The binder covers a largely helical surface of SarZ, an HTH-type transcriptional regulator from Bacillota. That surface takes in the long N-terminal helix, a hydrophobic pocket with a charged rim, a neighbouring loop and a patch near the C-terminus. Every structure and binding outcome described here is a computational prediction, not a measurement.

Target sequence: MTSNDLNQMRKEMCYLFYITSKEVVNIFNKHLKELDISFPNYIVLLYIENERPIFIKTLCDELYLDSGTISPIIKRLEKKELIERIRTADDERRVKVRLTDKGLELKKKFARVSEEVIQQFNMKTEDSIEYLQILRTFAEKNIYSKNDEVKS

Starting minibinder, 93 residues: SDDDEEAEDLKFMVAMPLAFPAAFMIQLLRKQGASDEEIIEGVFGVVVDMHALSGVPADSLLRTALRVLRRNGINISEEELRRLYRDYIKAQQ

Predicted complex (target, then binder):
Amino acid sequence: MTSNDLNQMRKEMCYLFYITSKEVVNIFNKHLKELDISFPNYIVLLYIENERPIFIKTLCDELYLDSGTISPIIKRLEKKELIERIRTADDERRVKVRLTDKGLELKKKFARVSEEVIQQFNMKTEDSIEYLQILRTFAEKNIYSKNDEVKS
Amino acid sequence: SDDDEEAEDLKFMVAMPLAFPAAFMIQLLRKQGASDEEIIEGVFGVVVDMHALSGVPADSLLRTALRVLRRNGINISEEELRRLYRDYIKAQQ
């Protein structure tokens, strides 16, 4: 594979992932508007449980995001009373979060949101399953391999 | 403010679609026998492309790139990565 071929493949991959992610986000935001949360709020809430608090550091690791990106989202979710911070006596520099009762109630609506979003895609179900399997396999082998014990 | 939330959301939304092309470049270059330095430069190409597409500052994108590199066995400090990125950008000019 030549250097030109490699550059073209990289540019096309970046473009396709960027534009498809942007469209998925737009569709989700239409359905999340009635829940008064954004797509980033939604994704972060997927990884937070009511009964098992999670370190903010673990969220950063799971989502491939730095603390500068995650912390403002956590702050906004806390202001919305959807999550709460858990103080630990063991590590004053490490903060855990968990869902409030309000957050848990909101999260119960997420299955319907994801169903409505998927129905808006113009893809046959079998093609969507194949695409998901390709992405999952790639991520498991190349992106998530060091964190396979921490799954939401 | 609303403007702050939009900027935070944009960083979130670009960081996620950066990780997959970055990991793809790492795997492809390894199969070709590339050195760690050559692999890092391949990932810098992803950072440049995502910056151009999104307008998100490279500084923010490099933090995501660093996580992907480390998860793929390339242990480099943030300071060294940023120094190499500056050299990479100079060489492109």

The binder's helix 1 runs across most of this surface, helix 2 lies against the target's N-terminal helix, and helix 3 meets the loop at target Y64 to D66.

## Design 1: Q32->R

Binder Q32, on helix 1, only grazes target M1. With arginine there, the modelled interaction is essentially unchanged. R32 rests against M1 and hydrogen-bonds to its backbone, but a chain terminus is probably too mobile to offer much grip. The starting design remains the current lead.

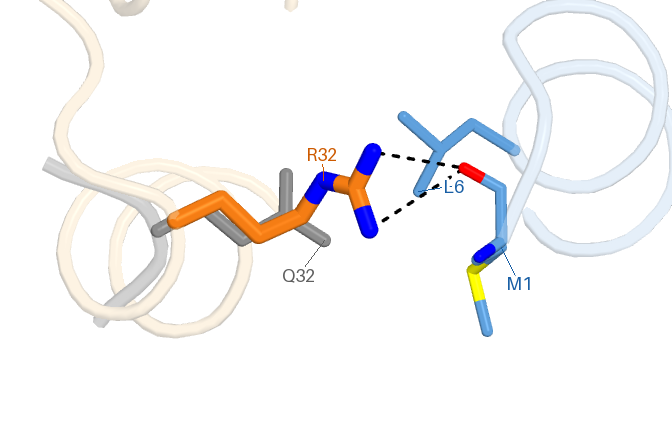
Q32->R beside target M1 and L6, with the old side chain gray, the new one orange and target residues blue. Dashes in these pictures mark polar contacts in a single prediction; the text follows the consensus of the predictions, so the two can differ.

## Design 2: F12->L + A19->L + V46->P

On helix 1, binder F12 fills the pocket formed by target P40, I43, V44, L65, T69 and I73, and A19 touches target Y64. On helix 2, V46 meets target R10 and C14. This design is predicted to bind far more weakly. It gives no reliable pose from which to read contacts. Proline may disrupt helix 2 and leucine may underfill the pocket, but the three effects cannot be separated.

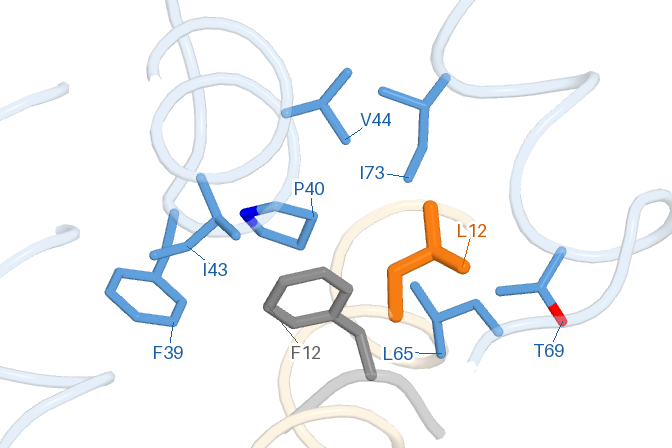
F12->L among target F39, P40, I43, V44, L65, T69 and I73.

## Design 3: A15->K

Binder A15, on helix 1, makes only glancing contact with target L65. Lysine leaves predicted binding about where it was. K15 lies against target L65, hydrogen-bonds to T69 and forms a salt bridge with D66. The cost of desolvating and ordering a lysine may cancel those gains, and it is not kept.

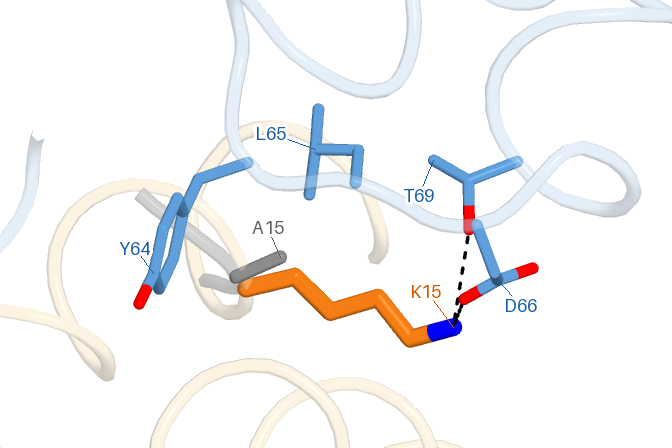
A15->K near target Y64, L65, D66 and T69.

## Design 4: M13->E

The binder's M13, on helix 1, leans on target V25. With glutamate, the modelled interaction gets much stronger. E13 keeps V25 and adds target P40, while binder F12 reaches target I70 and the backbone of binder L53 hydrogen-bonds to target Y18. E13 has no salt bridge, and some polar contacts disappear elsewhere, so the contacts do not fully explain the gain. Helix 1 may simply seat better. This becomes the current lead.

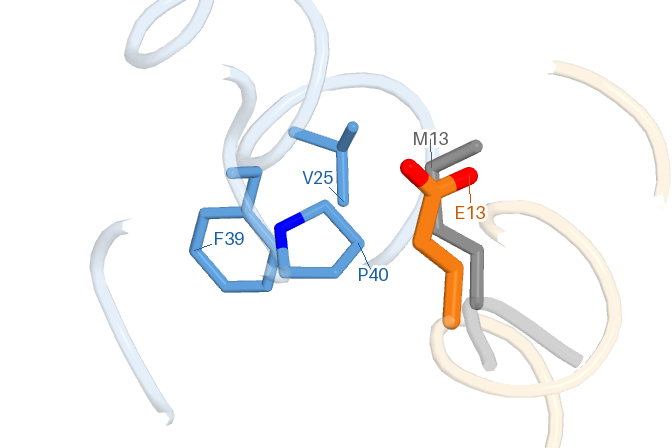
M13->E beside target V25, F39 and P40.

## Design 5: E8->A + E13->R + R67->F

Binder E8, on helix 1, touches target P72 and pairs with R76, while E13 rests on target V25 and P40. On helix 3, R67 pairs with target D61 and lies along Y64 and L65. Predicted binding is far weaker, and the set is dropped. Both salt bridges are gone and R13 loses P40, although F67 still covers the loop. Removing two acids and adding a base probably suits the region around target R76 poorly, but no substitution is isolated here.

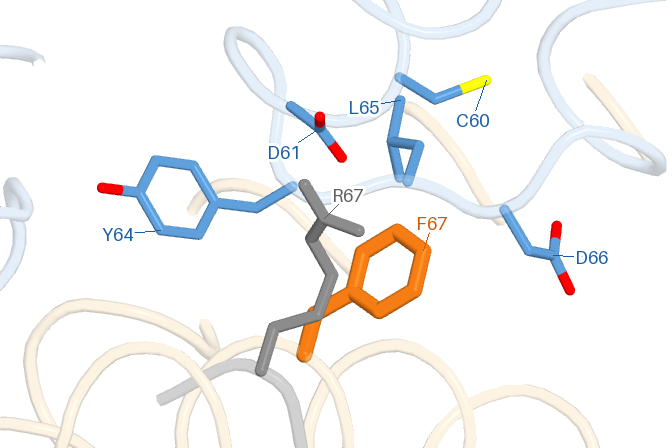
R67->F with target C60, D61, Y64, L65 and D66.

## Design 6: G45->I

Binder G45, on helix 2, hydrogen-bonds through its backbone to target R10. Isoleucine makes the modelled interaction much weaker. I45 presses against R10 without the hydrogen bond, and binder D49 loses its salt bridge to target K11. The branched side chain likely obstructs a close approach, so glycine stays.

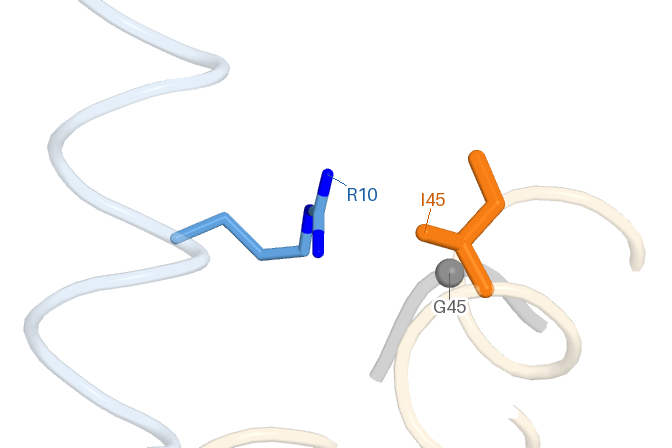
G45->I next to target R10.

## Design 7: P17->V + A19->K + R67->F

Binder P17, midway along helix 1, sits on target F17 and S21. Binder A19 touches target Y64 and I143, and R67 pairs with target D61 beside the loop. Together, the substitutions are predicted to make the design bind more tightly. V17 keeps proline's partners, K19 hydrogen-bonds to the backbone of target L63, and F67 lies on Y64 and L65 without the salt bridge. Removing proline may regularize the helix and lysine may anchor it, but the credit belongs to the set. All three join E13 in the current lead.

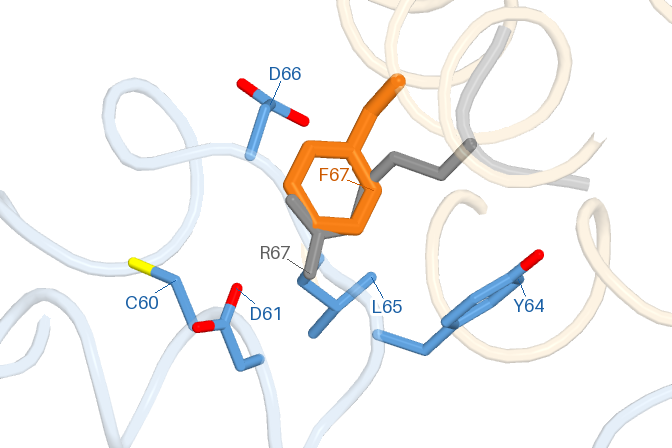
R67->F against target Y64 and L65, with C60, D61 and D66 nearby.

## Design 8: M16->A

Binder M16, on helix 1, contacts target L65. Trimming it makes no real difference to predicted binding. A16 still reaches L65, suggesting that the rest of the methionine adds little. The current lead keeps M16.

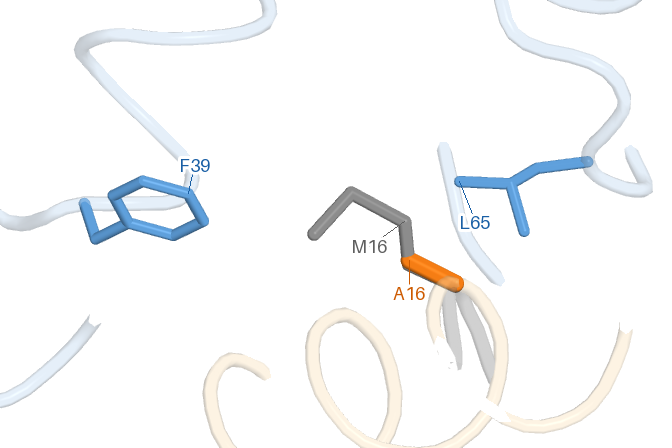
M16->A near target F39 and L65.

## Design 9: M25->F

Binder M25, late in helix 1, lies against target R10. The modelled interaction holds steady with phenylalanine. F25 spreads over target L6, R10 and M13, while binder F24 loses target M9. Packing may be more rearranged than improved, and M25 stays.

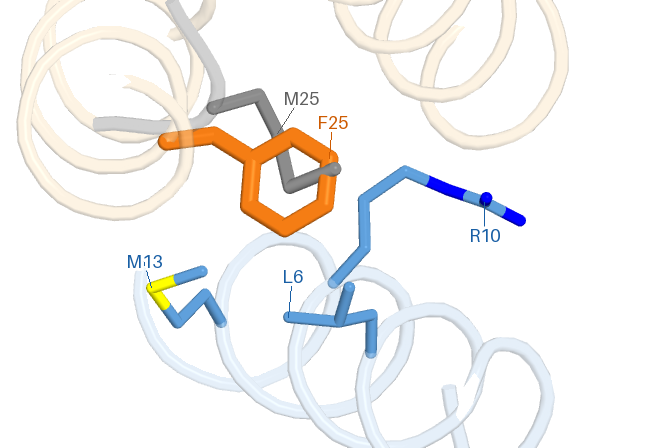
M25->F alongside target L6, R10 and M13.

## Design 10: V68->Q

In the current lead, V68 on helix 3 has no consistent target contact. The glutamine variant is predicted to bind about equally well. Q68 hydrogen-bonds to the backbone of target Y64, which probably just replaces a bond to water. It is not carried forward.

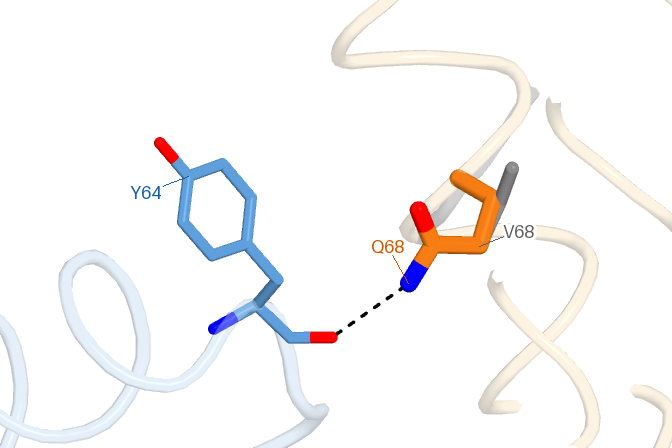
V68->Q beside target Y64.

## Design 11: F12->M + Q27->S + F67->Y

Binder F12 occupies the pocket, Q27 on helix 1 skims target K141 and N142, and F67 covers target Y64 and L65. Predicted binding scarcely moves. M12 reaches all the same pocket residues, S27 brushes N142, and Y67 hydrogen-bonds to target D61. Flexible methionine seems able to stand in for the ring, at least in this combination. The current lead is unchanged.

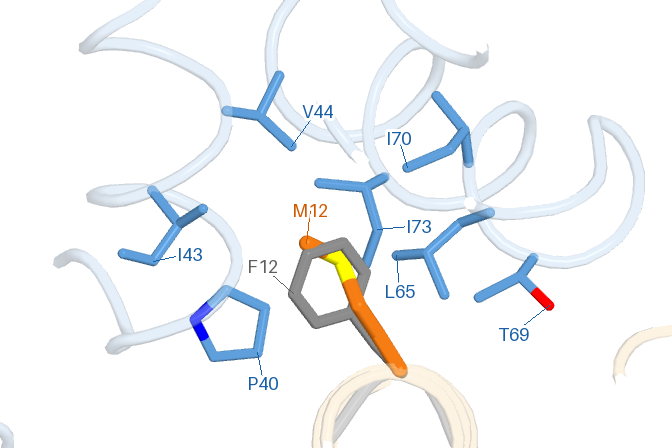
F12->M among target P40, I43, V44, L65, T69, I70 and I73.

## Design 12: D9->L

Binder D9, on helix 1, hydrogen-bonds to target S38, touches P40 and forms a salt bridge with R76. The modelled interaction gets weaker with leucine. L9 contacts S38 and P40 but can make neither polar bond, which likely explains the loss. Aspartate stays.

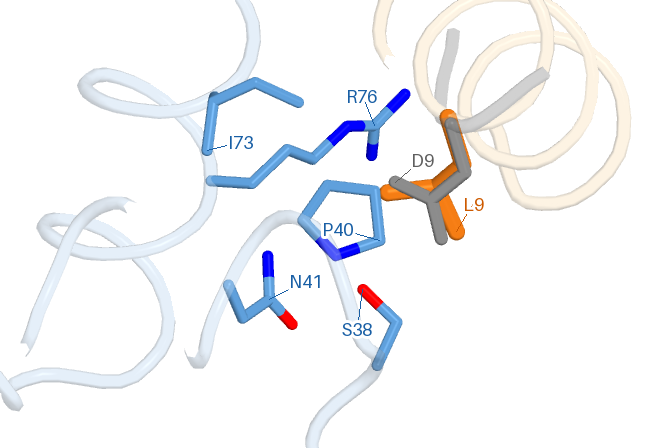
D9->L with target S38, P40, N41, I73 and R76.

## Design 13: P21->V

Binder P21, on helix 1, nestles among target M13, C14 and F17. Valine brings no appreciable change in predicted binding. V21 meets the same residues, so compact nonpolar bulk seems sufficient, and removing a helical proline is not automatically a gain. P21 is retained.

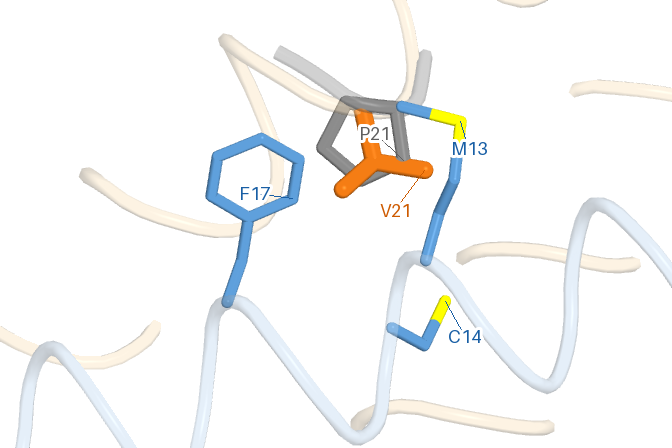
P21->V against target M13, C14 and F17.

## Design 14: R63->N

Binder R63, on helix 3, touches target D66. The modelled interaction is about as strong with asparagine. N63 keeps that contact, and since arginine makes no salt bridge here in the current lead, there is probably little to lose. The substitution is not adopted.

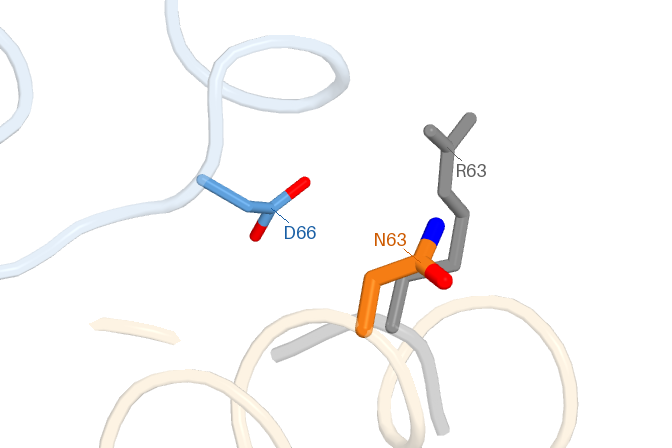
R63->N next to target D66.

## Design 15: E8->F + V17->L + P21->V

Binder E8 touches target P72 and pairs with R76, V17 meets target F17 and S21, and P21 meets target M13, C14 and F17. The combination is predicted to bind much more weakly and is discarded. F8 keeps P72 but loses the salt bridge, while L17 adds target Y18. Because P21->V is neutral alone, suspicion falls on the lost charge or on crowding by leucine.

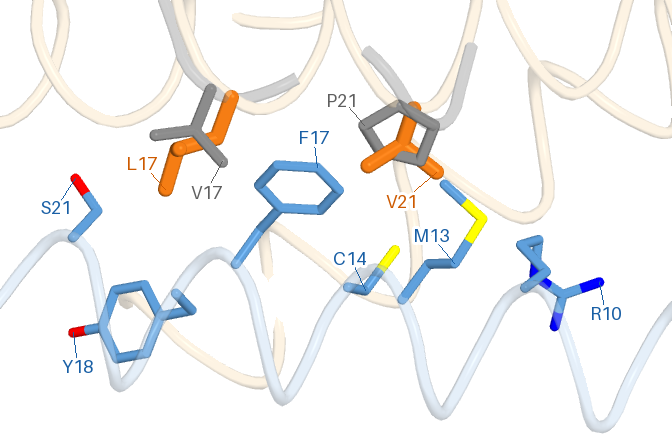
P21->V + V17->L along target R10, M13, C14, F17, Y18 and S21.

## Design 16: K11->D + F20->L + F67->I

On helix 1, binder K11 touches target T69, and F20 sits among target F17, F138 and I143. Binder F67 lies on the loop. Predicted binding comes out level with the current lead, which stands. D11 almost loses T69, L20 keeps the ring's partners, and I67 contacts target Y64, L65 and D66. Aliphatic side chains appear adequate at 20 and 67, though opposing effects could be hidden.

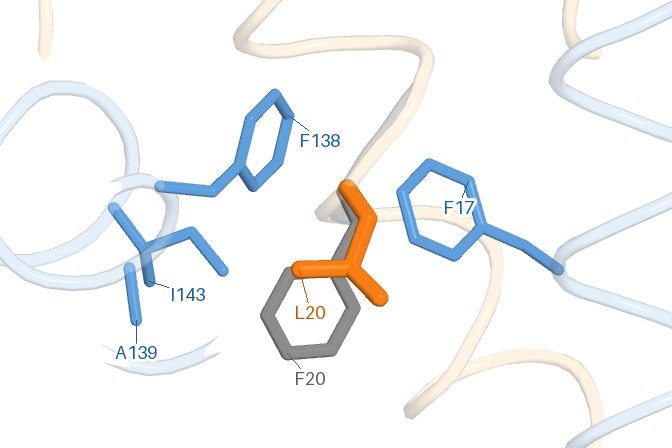
F20->L among target F17, F138, A139 and I143.

## The best design

Design 7 is the best overall, carrying M13->E + P17->V + A19->K + R67->F. It is predicted to bind far more tightly than the start, through a confidently modelled interface.

Final sequence: SDDDEEAEDLKFEVAMVLKFPAAFMIQLLRKQGASDEEIIEGVFGVVVDMHALSGVPADSLLRTALFVLRRNGINISEEELRRLYRDYIKAQQ

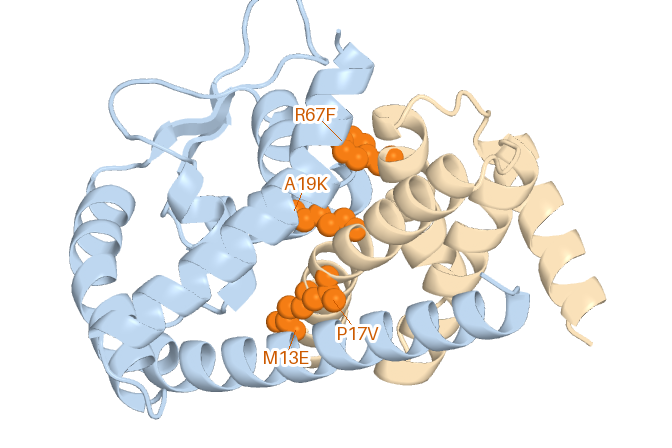
The final complex, with the target pale blue, the binder pale orange and side chains that differ from the start as orange spheres.

## What SarZ wants from a binder

The predictions favor a large hydrophobic side chain at binder position 12, phenylalanine or perhaps methionine, flanked by acids. Binder E8 and D9 pair with target R76, and E13 gives the only gain traced to a single substitution. Nonpolar residues at binder 17, 20 and 21 cover the region around target F17. Near the target's loop, binder K19 and a hydrophobic residue at 67 are favored, though they arrive together with V17. On helix 2, the models favor glycine at 45, with D49 engaging target R10 and K11.

They disfavor isoleucine's bulk at 45 and every design that removes an acid from 8, 9 or 13. Proline at 46 and leucine at 12, 17 or 19 are suspect, but appear only in combinations. Extra contacts from binder 15, 25, 32 or 68 bring no predicted benefit.